Mutating a nanobody against a winged helix-turn-helix protein

A tyrosine in a loop near the C-terminus was the most distinctive residue of the site on this target, a winged helix-turn-helix domain-containing protein from Anaerobutyricum. The starting nanobody gathered its CDR2 around that ring and laid CDR1 and CDR3 against neighboring helices. Every structure and binding outcome described here was computed, and none was measured.

Target: MEDTTKIIETIHGHPYYTNKQLAETFGVSLGTVHRRKVGIEKEQKRYGKYALISCGTNLYAYIDYDKYHKDLEDPVMRKHVPDYDPMQVAEACGYGKRVRMLK

Starting nanobody: QVQLQESGGGLVQAGGSLRLSCAASGSISRIFNMGWYRQAPGKEREFVAAIMPFGLTNYADSVKGRFTISRDNAKNTVYLQMNSLKPEDTAVYYCAVTPVSDLDRQYWGQGTQVTVSS

Computed backbone of the complex, before any changes:
Amino acid sequence: MEDTTKIIETIHGHPYYTNKQLAETFGVSLGTVHRRKVGIEKEQKRYGKYALISCGTNLYAYIDYDKYHKDLEDPVMRKHVPDYDPMQVAEACGYGKRVRMLK
Amino acid sequence: QVQLQESGGGLVQAGGSLRLSCAASGSISRIFNMGWYRQAPGKEREFVAAIMPFGLTNYADSVKGRFTISRDNAKNTVYLQMNSLKPEDTAVYYCAVTPVSDLDRQYWGQGTQVTVSS
Repeated sequence: MEDTTKIIETIHGHPYYTNKQLAETFGVSLGTVHRRKVGIEKEQKRYGKYALISCGTNLYAYIDYDKYHKDLEDPVMRKHVPDYDPMQVAEACGYGKRVRMLK
Repeated sequence: QVQLQESGGGLVQAGGSLRLSCAASGSISRIFNMGWYRQAPGKEREFVAAIMPFGLTNYADSVKGRFTISRDNAKNTVYLQMNSLKPEDTAVYYCAVTPVSDLDRQYWGQGTQVTVSS
């Protein structure tokens, strides 16, 4: 059983949250988290192949996708979505500038 | 609609300690990020520390090892334990929170004065 109190995994300054941690953080169902992860996987050109790992989701990718998921699904609106920049996401969250780009 | 109440500032000798507190109340949804910033006379406001749900923290290099941020999610309260204080830490310290509903928006407290004498 996954426990929401598990230590947060960090890879090159990117925090990875479990499904339960994401659901609790954002006040959404596990079903909603699953749908967002499926969407992130479909957007591999935007988020890279390491946005989803076996035990976690890149928090910055999740935040960005949760914000833009409807626009990314609409071919017209997609071209107005800003490029993904995890450094900007981290800075907006009040985390400073110690985030490295992941490929 | 969101109210941040800071406390714990004051005058302390170099090498001393202070603990700042900031409670968020009012029409606030779930809080994502909580943090502390400071502004010394004649300087721009600078980042001190931040903490996300589940305890992920970040610190300015100038305070690492001396300051510890923590939060109590049930009370919507963030703390800053400040140890080994130096005169350079003298500033007005501001609490800031970011709601889950709008991660681009911060709410700010009015600030609390910390003065470290040599």

Numbering runs sequentially along each chain, without an antibody scheme. The tyrosine was the target's Tyr95. Beside it, the binder's Phe32 rested in a largely nonpolar patch formed by the target's Thr25, Phe26, Leu59, Ile63 and Cys93. Each design was made from the best design so far and compared with it.

The first design combined R30W in CDR1 with A50D in CDR2, and its predicted affinity fell far below that of the starting nanobody. Arg30 had hydrogen-bonded to the backbone of the target's Glu24 and lain against Gly27, while Ala50 had grazed the target's Gly94 and Tyr95. The mutant could not be placed reliably. A bulky indole or a partly buried carboxylate could each have been responsible.

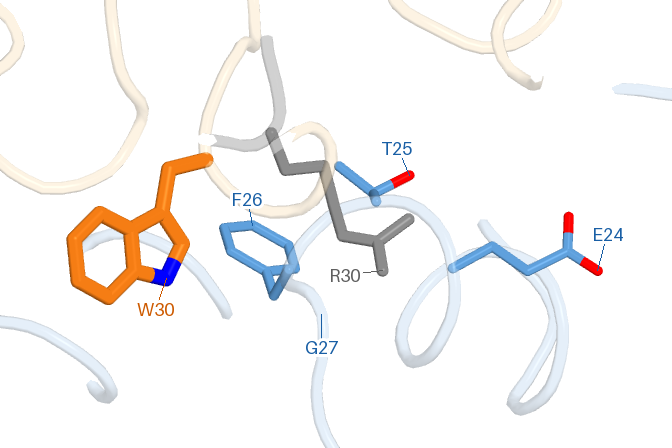
R30W beside the target's Glu24, Thr25, Phe26 and Gly27, with the old side chain gray, the new one orange and target residues blue. Throughout, dashed lines are the polar contacts of just the one model drawn; some don't hold up in repeat predictions, and the text doesn't count them.

With N33I in CDR1 and F54N in CDR2, the binder was predicted to underperform the starting design. Asn33 had hydrogen-bonded to the backbone of the target's Cys93, and Phe54 had spread across the target's Thr4, Ile8, Tyr17, Gln21 and Glu24. No dependable pose emerged. Asparagine would cover much less of that surface, and branched isoleucine might crowd the target's loop, but the effects were not separated.

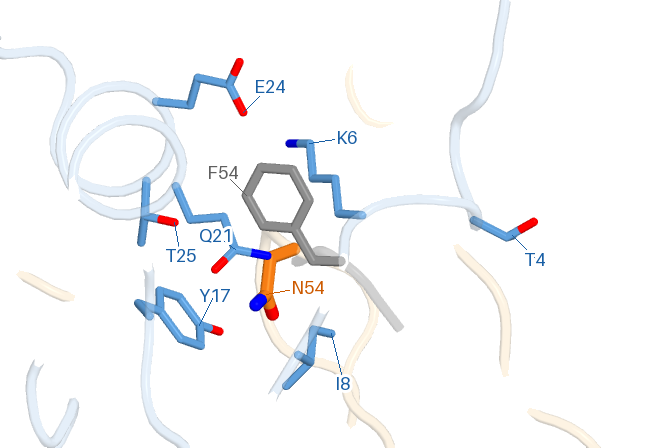
F54N with the target's Ile8, Tyr17, Gln21 and Glu24 among the residues drawn.

Computationally, the binder carrying N58D in CDR2 and T98G in CDR3 bound far less favorably than the starting design. Asn58 had leaned on the target's Tyr95, whereas Thr98 had no persistent contact. The mutant's position was uncertain, so I can only suggest that a negative charge suited the tyrosine loop poorly or that glycine loosened CDR3.

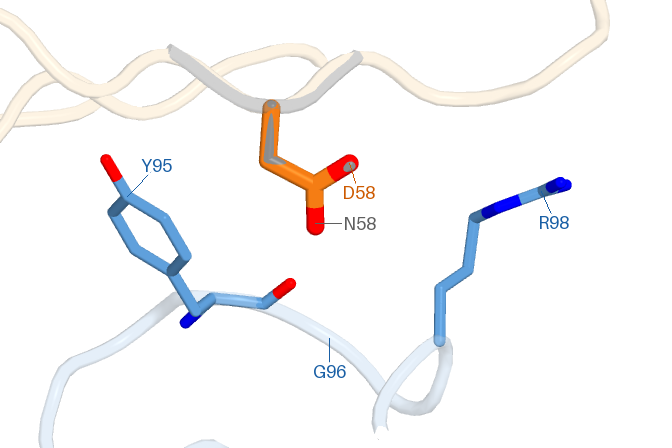
N58D, laid onto the earlier design's pose, near the target's Tyr95, Gly96 and Arg98.

For P53T in CDR2 with V100I in CDR3, predicted affinity was essentially unchanged. Thr53 kept the proline's backbone hydrogen bond to the target's Tyr17 and added hydrogen bonds to Tyr17 and Thr25. Ile100 retained the valine's contact with the target's Phe26 and also reached Thr25, but the binder's Phe32 lost touch with the target's Ile63. These modest substitutions seemed to fit without net benefit, and the starting design was kept.

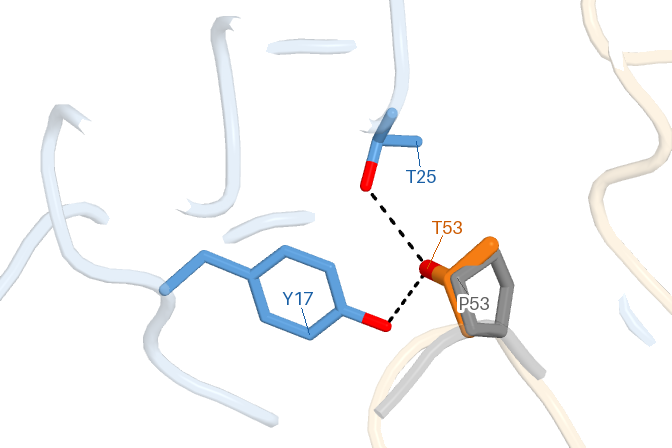
P53T next to the target's Tyr17 and Thr25.

With P53L and V100F in place, the modelled binder fell far short of the starting design. Pro53 had sat against the target's Tyr17 and Thr25, and Val100 against the target's Phe26; their replacements gave no trustworthy pose. Since threonine and isoleucine had been tolerated, I suspect that at least one of these larger side chains exceeded the available room.

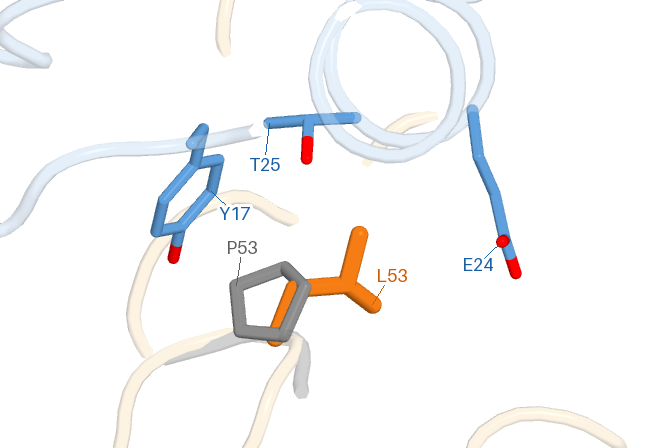
P53L alongside the target's Tyr17, Glu24 and Thr25.

The binder carrying T57F and N58L, both in CDR2, was computed to bind less well than the starting design. Thr57 had brushed the target's Tyr95 and Asn58 had rested on it, but the mutant could not be positioned with confidence. More hydrophobic surface near an aromatic ring was apparently not enough, perhaps because that ring belongs to a loop with exposed polar backbone.

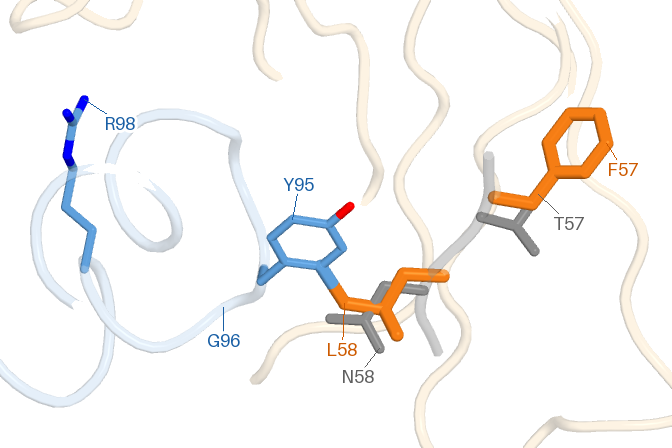
T57F and N58L near the target's Tyr95, Gly96 and Arg98.

The pairing of M52L in CDR2 and S101K in CDR3 brought a predicted improvement over the starting design. Leu52 kept the methionine's contact with the target's Tyr95 but gave up Leu59, and Lys101, like the serine, had no steady partner. The gains lay in the framework: Tyr37 hydrogen-bonded to the backbone of the target's Gly94, Arg45 met the target's Met101, and Trp108 met its Val99. The target's tail may have settled closer, though neither mutation can be credited alone. Both were carried forward in the best design so far.

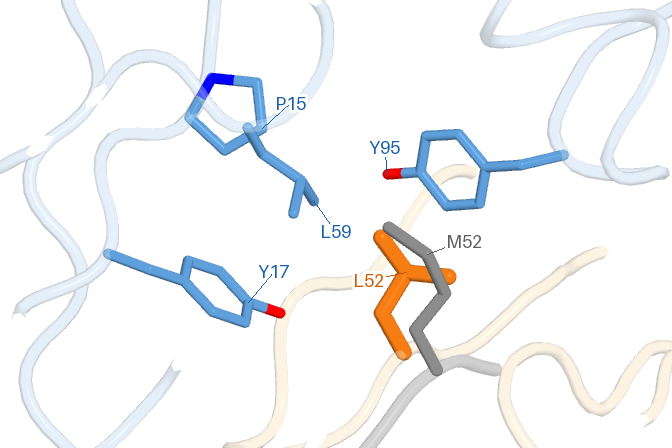
M52L among the target's Pro15, Tyr17, Leu59 and Tyr95.

With R30S and T98L in place, the binder was predicted to do far worse than the best design so far. Arg30 had bonded to the backbone of the target's Glu24 and covered Phe26 and Gly27, while Thr98 had just reached the target's Cys93. No reliable pose was found. Serine would offer little of the arginine's reach, and leucine might crowd the cysteine, but either explanation is conjecture.

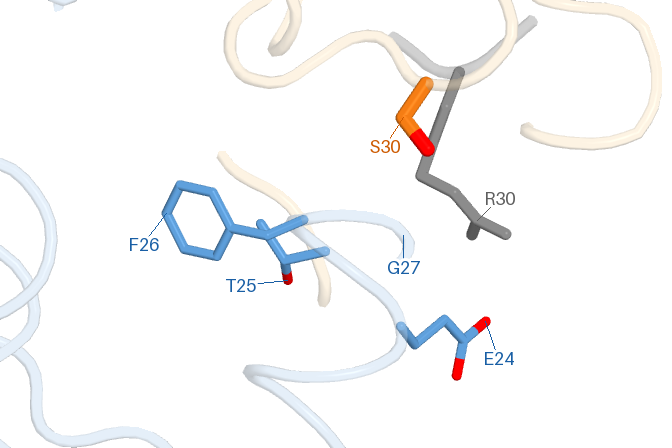
R30S facing the target's Glu24, Thr25, Phe26 and Gly27.

Computationally, the binder carrying N33A alone bound more favorably than the best design so far. Asn33 had hydrogen-bonded to the backbone of the target's Cys93 and Gly94; alanine simply nestled against Gly94. The binder's Tyr37 lost its bond to that glycine, but its Asn58 gained one to the Tyr95 backbone, its Thr98 closed on Cys93, and its Leu56 reached the target's Ile8. A smaller side chain probably let the surfaces fit more closely, which would also agree with the earlier isoleucine result. N33A was carried forward.

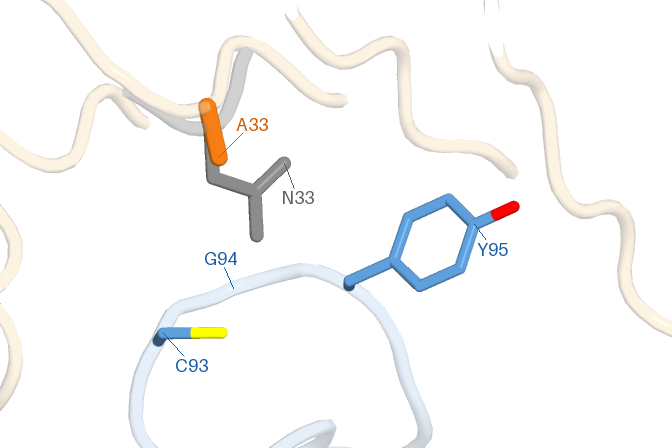
N33A against the target's Cys93, Gly94 and Tyr95.

For L52A, the predicted affinity showed no real departure from the best design so far. Leucine had rested on the target's Tyr95, whereas alanine only skimmed Tyr17. The binder's Ala33 lost its contact with Gly94 and its Asn58 lost the bond to Tyr95, while its Leu103 gained the target's Cys93. Bulk at position 52 therefore seemed dispensable, although leucine was retained.

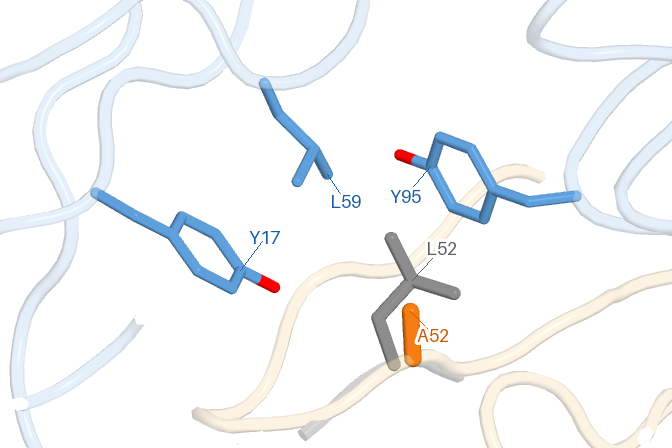
L52A near the target's Tyr17, Leu59 and Tyr95.

With R30Y in place, the modelled binder underperformed the best design so far. The tyrosine still touched the target's Gly27 but lacked the arginine's contact with Phe26 and its hydrogen bond to the Glu24 backbone. The binder's Leu56 also left the target's Ile8. A large, rigid ring may fit this helix end less well than a flexible chain that can donate hydrogen bonds to exposed carbonyls.

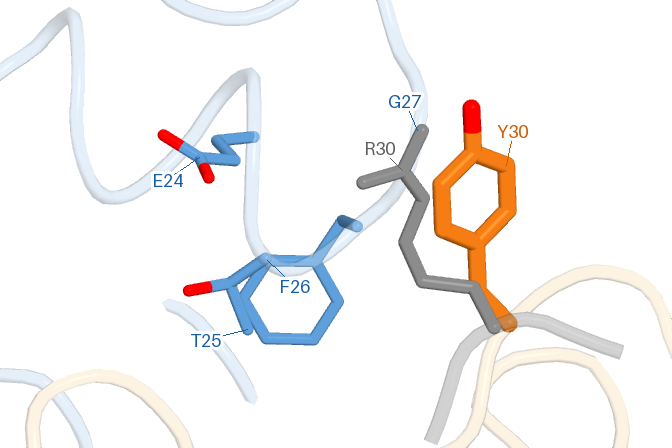
R30Y beside the target's Glu24, Thr25, Phe26 and Gly27.

The binder carrying T98E and V100R in CDR3 was computed to bind far more weakly than the best design so far. By now Thr98 both touched the target's Cys93 and hydrogen-bonded to its backbone, and Val100 lay on the target's Phe26. The mutant had no credible pose. Long, charged side chains would plausibly be costly to bury against these nonpolar residues, though I cannot say which mattered more.

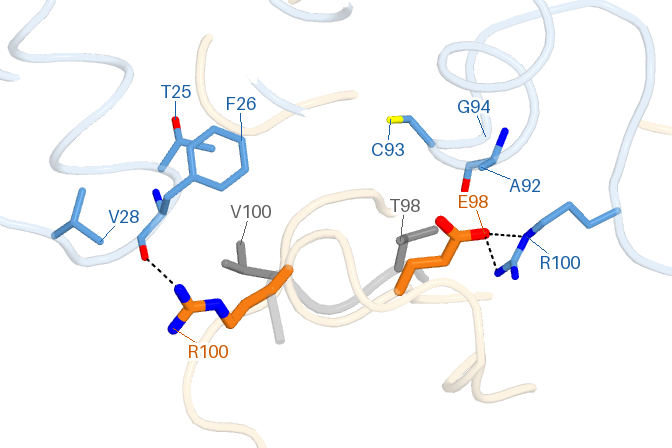
T98E and V100R with the target's Thr25, Phe26, Ala92 and Cys93 among the residues drawn.

The CDR3 mutation L103N gave a decline in predicted affinity from the best design so far. Leucine had covered the target's Ile63, while asparagine made only a glancing contact with Ala92. The binder's Phe32, Ala33 and Phe54 also lost contact with the target's Phe26, Gly94 and Ile8, respectively. An amide is a poor partner for isoleucine, and losing this hydrophobic support seems to have loosened the wider interface.

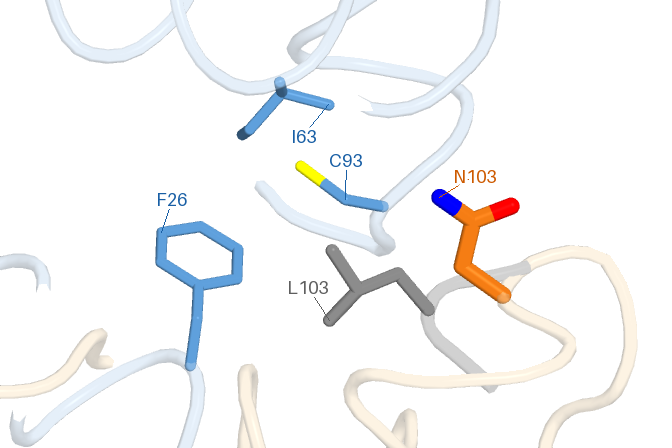
L103N near the target's Phe26, Ile63 and Cys93.

With R30Y and V100Q together, the binder was predicted to fall short of the best design so far. Tyr30 held none of the arginine's contacts. Gln100 stayed on the target's Phe26, as valine had, and added contact with Thr25 and a bond to its backbone. The binder's Lys101 bonded to the Phe26 backbone, but its Ala33 and Phe47 lost the target's Gly94 and Lys97. Because R30Y alone had already been unfavorable, the glutamine was not necessarily harmful, but it provided no rescue.

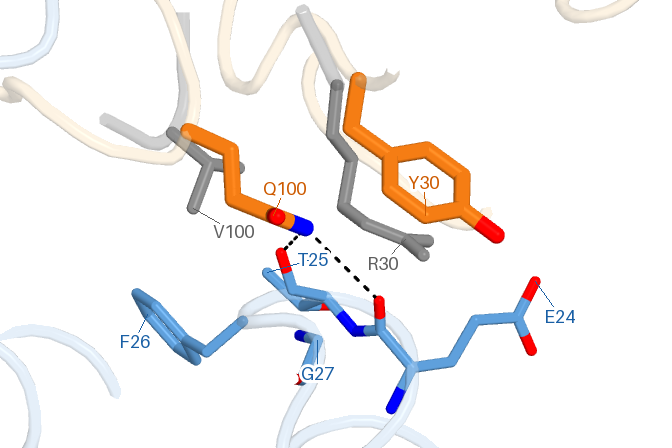
R30Y and V100Q around the target's Glu24, Thr25, Phe26 and Gly27.

Computationally, the binder carrying L56N in CDR2 and Q106R in CDR3 bound far more favorably than the best design so far. Leu56 had touched the target's Ile8, Pro15 and Tyr95; asparagine kept Tyr95 and hydrogen-bonded to Tyr17. Gln106 had scarcely met the target's Gly94, whereas arginine reached the backbone of Glu91 with a hydrogen bond. CDR2 adjusted, with Leu52 meeting the target's Pro15 and Phe54 taking over the backbone bond to Tyr17 from Pro53. Pro53 also drew away from the target's Thr25, and Arg30 from its Phe26. The new polar anchors plausibly outweighed the lost packing, although their separate contributions are unknown. Both mutations were carried forward.

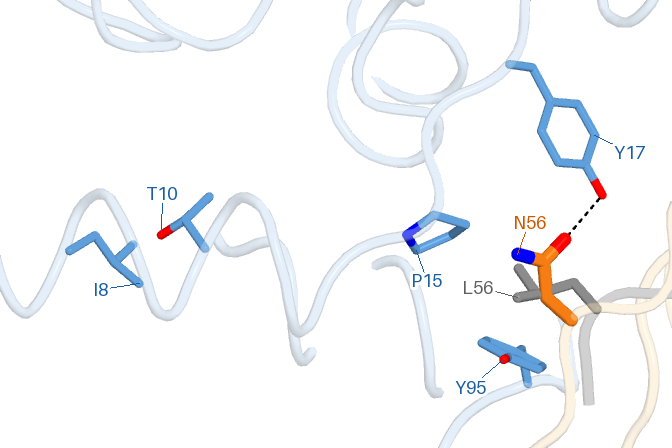
L56N among the target's Ile8, Pro15, Tyr17 and Tyr95.

For P53Y with T57I, predicted affinity dropped far below the best design so far. Proline had lightly touched the target's Tyr17 and Thr25, while tyrosine lay against Glu24. Ile57 preserved the threonine's backbone bond to the target's Tyr95. The binder's Asn56 gained packing against Tyr17, but its Phe54 lost the backbone bond to that residue, its Leu52 left Pro15, and its Arg30 left Gly27. The large ring may have displaced CDR2, consistent with the earlier leucine at position 53, though T57I could also have contributed.

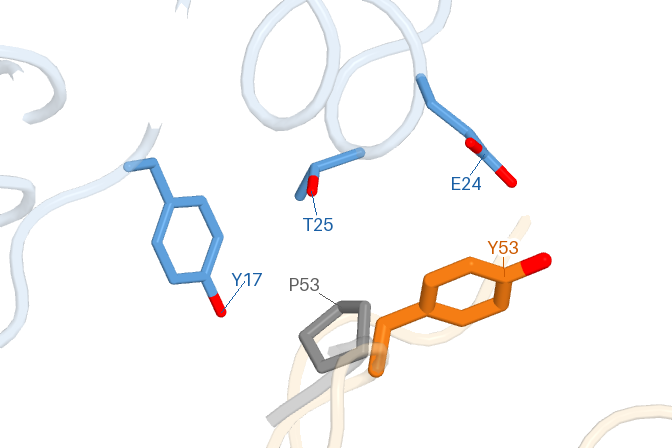
P53Y beside the target's Tyr17, Glu24 and Thr25.

With R30H and N58K in place, the binder was predicted to roughly match the best design so far. Histidine only brushed the target's Glu24 and Thr25, giving up the arginine's hydrogen bond and its contact with Gly27. Lys58 reproduced the asparagine's packing and backbone bond at the target's Tyr95, while the binder's Asn56 slipped off that ring. The arginine's bond was thus apparently not indispensable, unless lysine compensated in a way the contacts do not reveal. Neither mutation was kept.

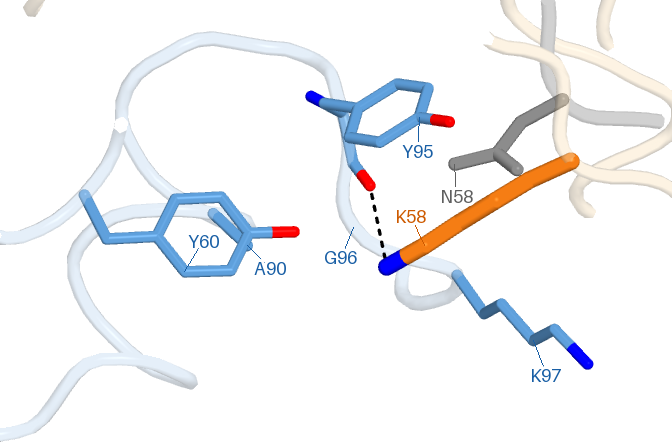
N58K with the target's Tyr95, Gly96 and Lys97 among the residues drawn.

The best design overall carried N33A, M52L, L56N, S101K and Q106R. It was predicted to bind far better than the starting nanobody, with a confidently modelled interface.

Final nanobody: QVQLQESGGGLVQAGGSLRLSCAASGSISRIFAMGWYRQAPGKEREFVAAILPFGNTNYADSVKGRFTISRDNAKNTVYLQMNSLKPEDTAVYYCAVTPVKDLDRRYWGQGTQVTVSS

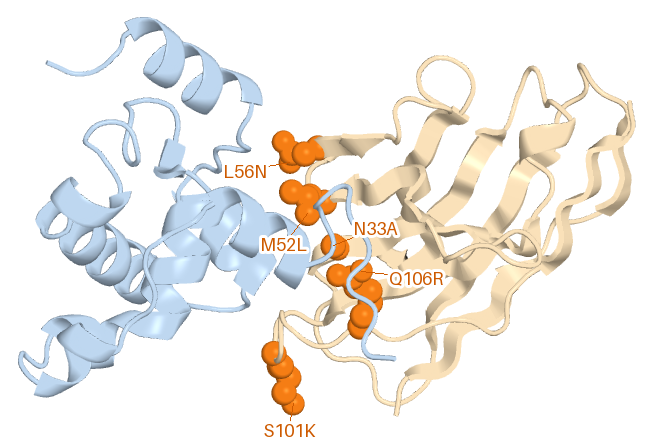
The whole final complex, with the target pale blue, the binder pale orange and side chains that differ from the start shown as orange spheres.

The predictions favor a binder that fits closely along the target's stretch from Glu91 to Tyr95 and satisfies its backbone. That means a small residue such as alanine at binder position 33, threonine at 98 against Cys93, and a hydrogen-bonding side chain at 58, asparagine or lysine, beside Tyr95. Asn56, bonded to the target's Tyr17, and Arg106, reaching the Glu91 backbone, were favored as a pair. Position 52 accepted leucine or alanine.

On the helices, the models favor hydrophobic cover: leucine at binder position 103 over the target's Ile63, and valine or isoleucine at 100 over Phe26. The binder's Phe32 and Phe54 stayed in the interface, as did its Asp104, paired with the target's Lys67, although none was tested alone. Arginine suited binder position 30, with histidine tolerated alongside Lys58.

The clearest things to avoid, according to the predictions, are tyrosine at 30 and a polar residue such as asparagine at 103. Paired mutations also argue, less directly, against bulk at 53 or 57, acids at 50 or 58, phenylalanine or arginine at 100, and replacing the binder's Thr98.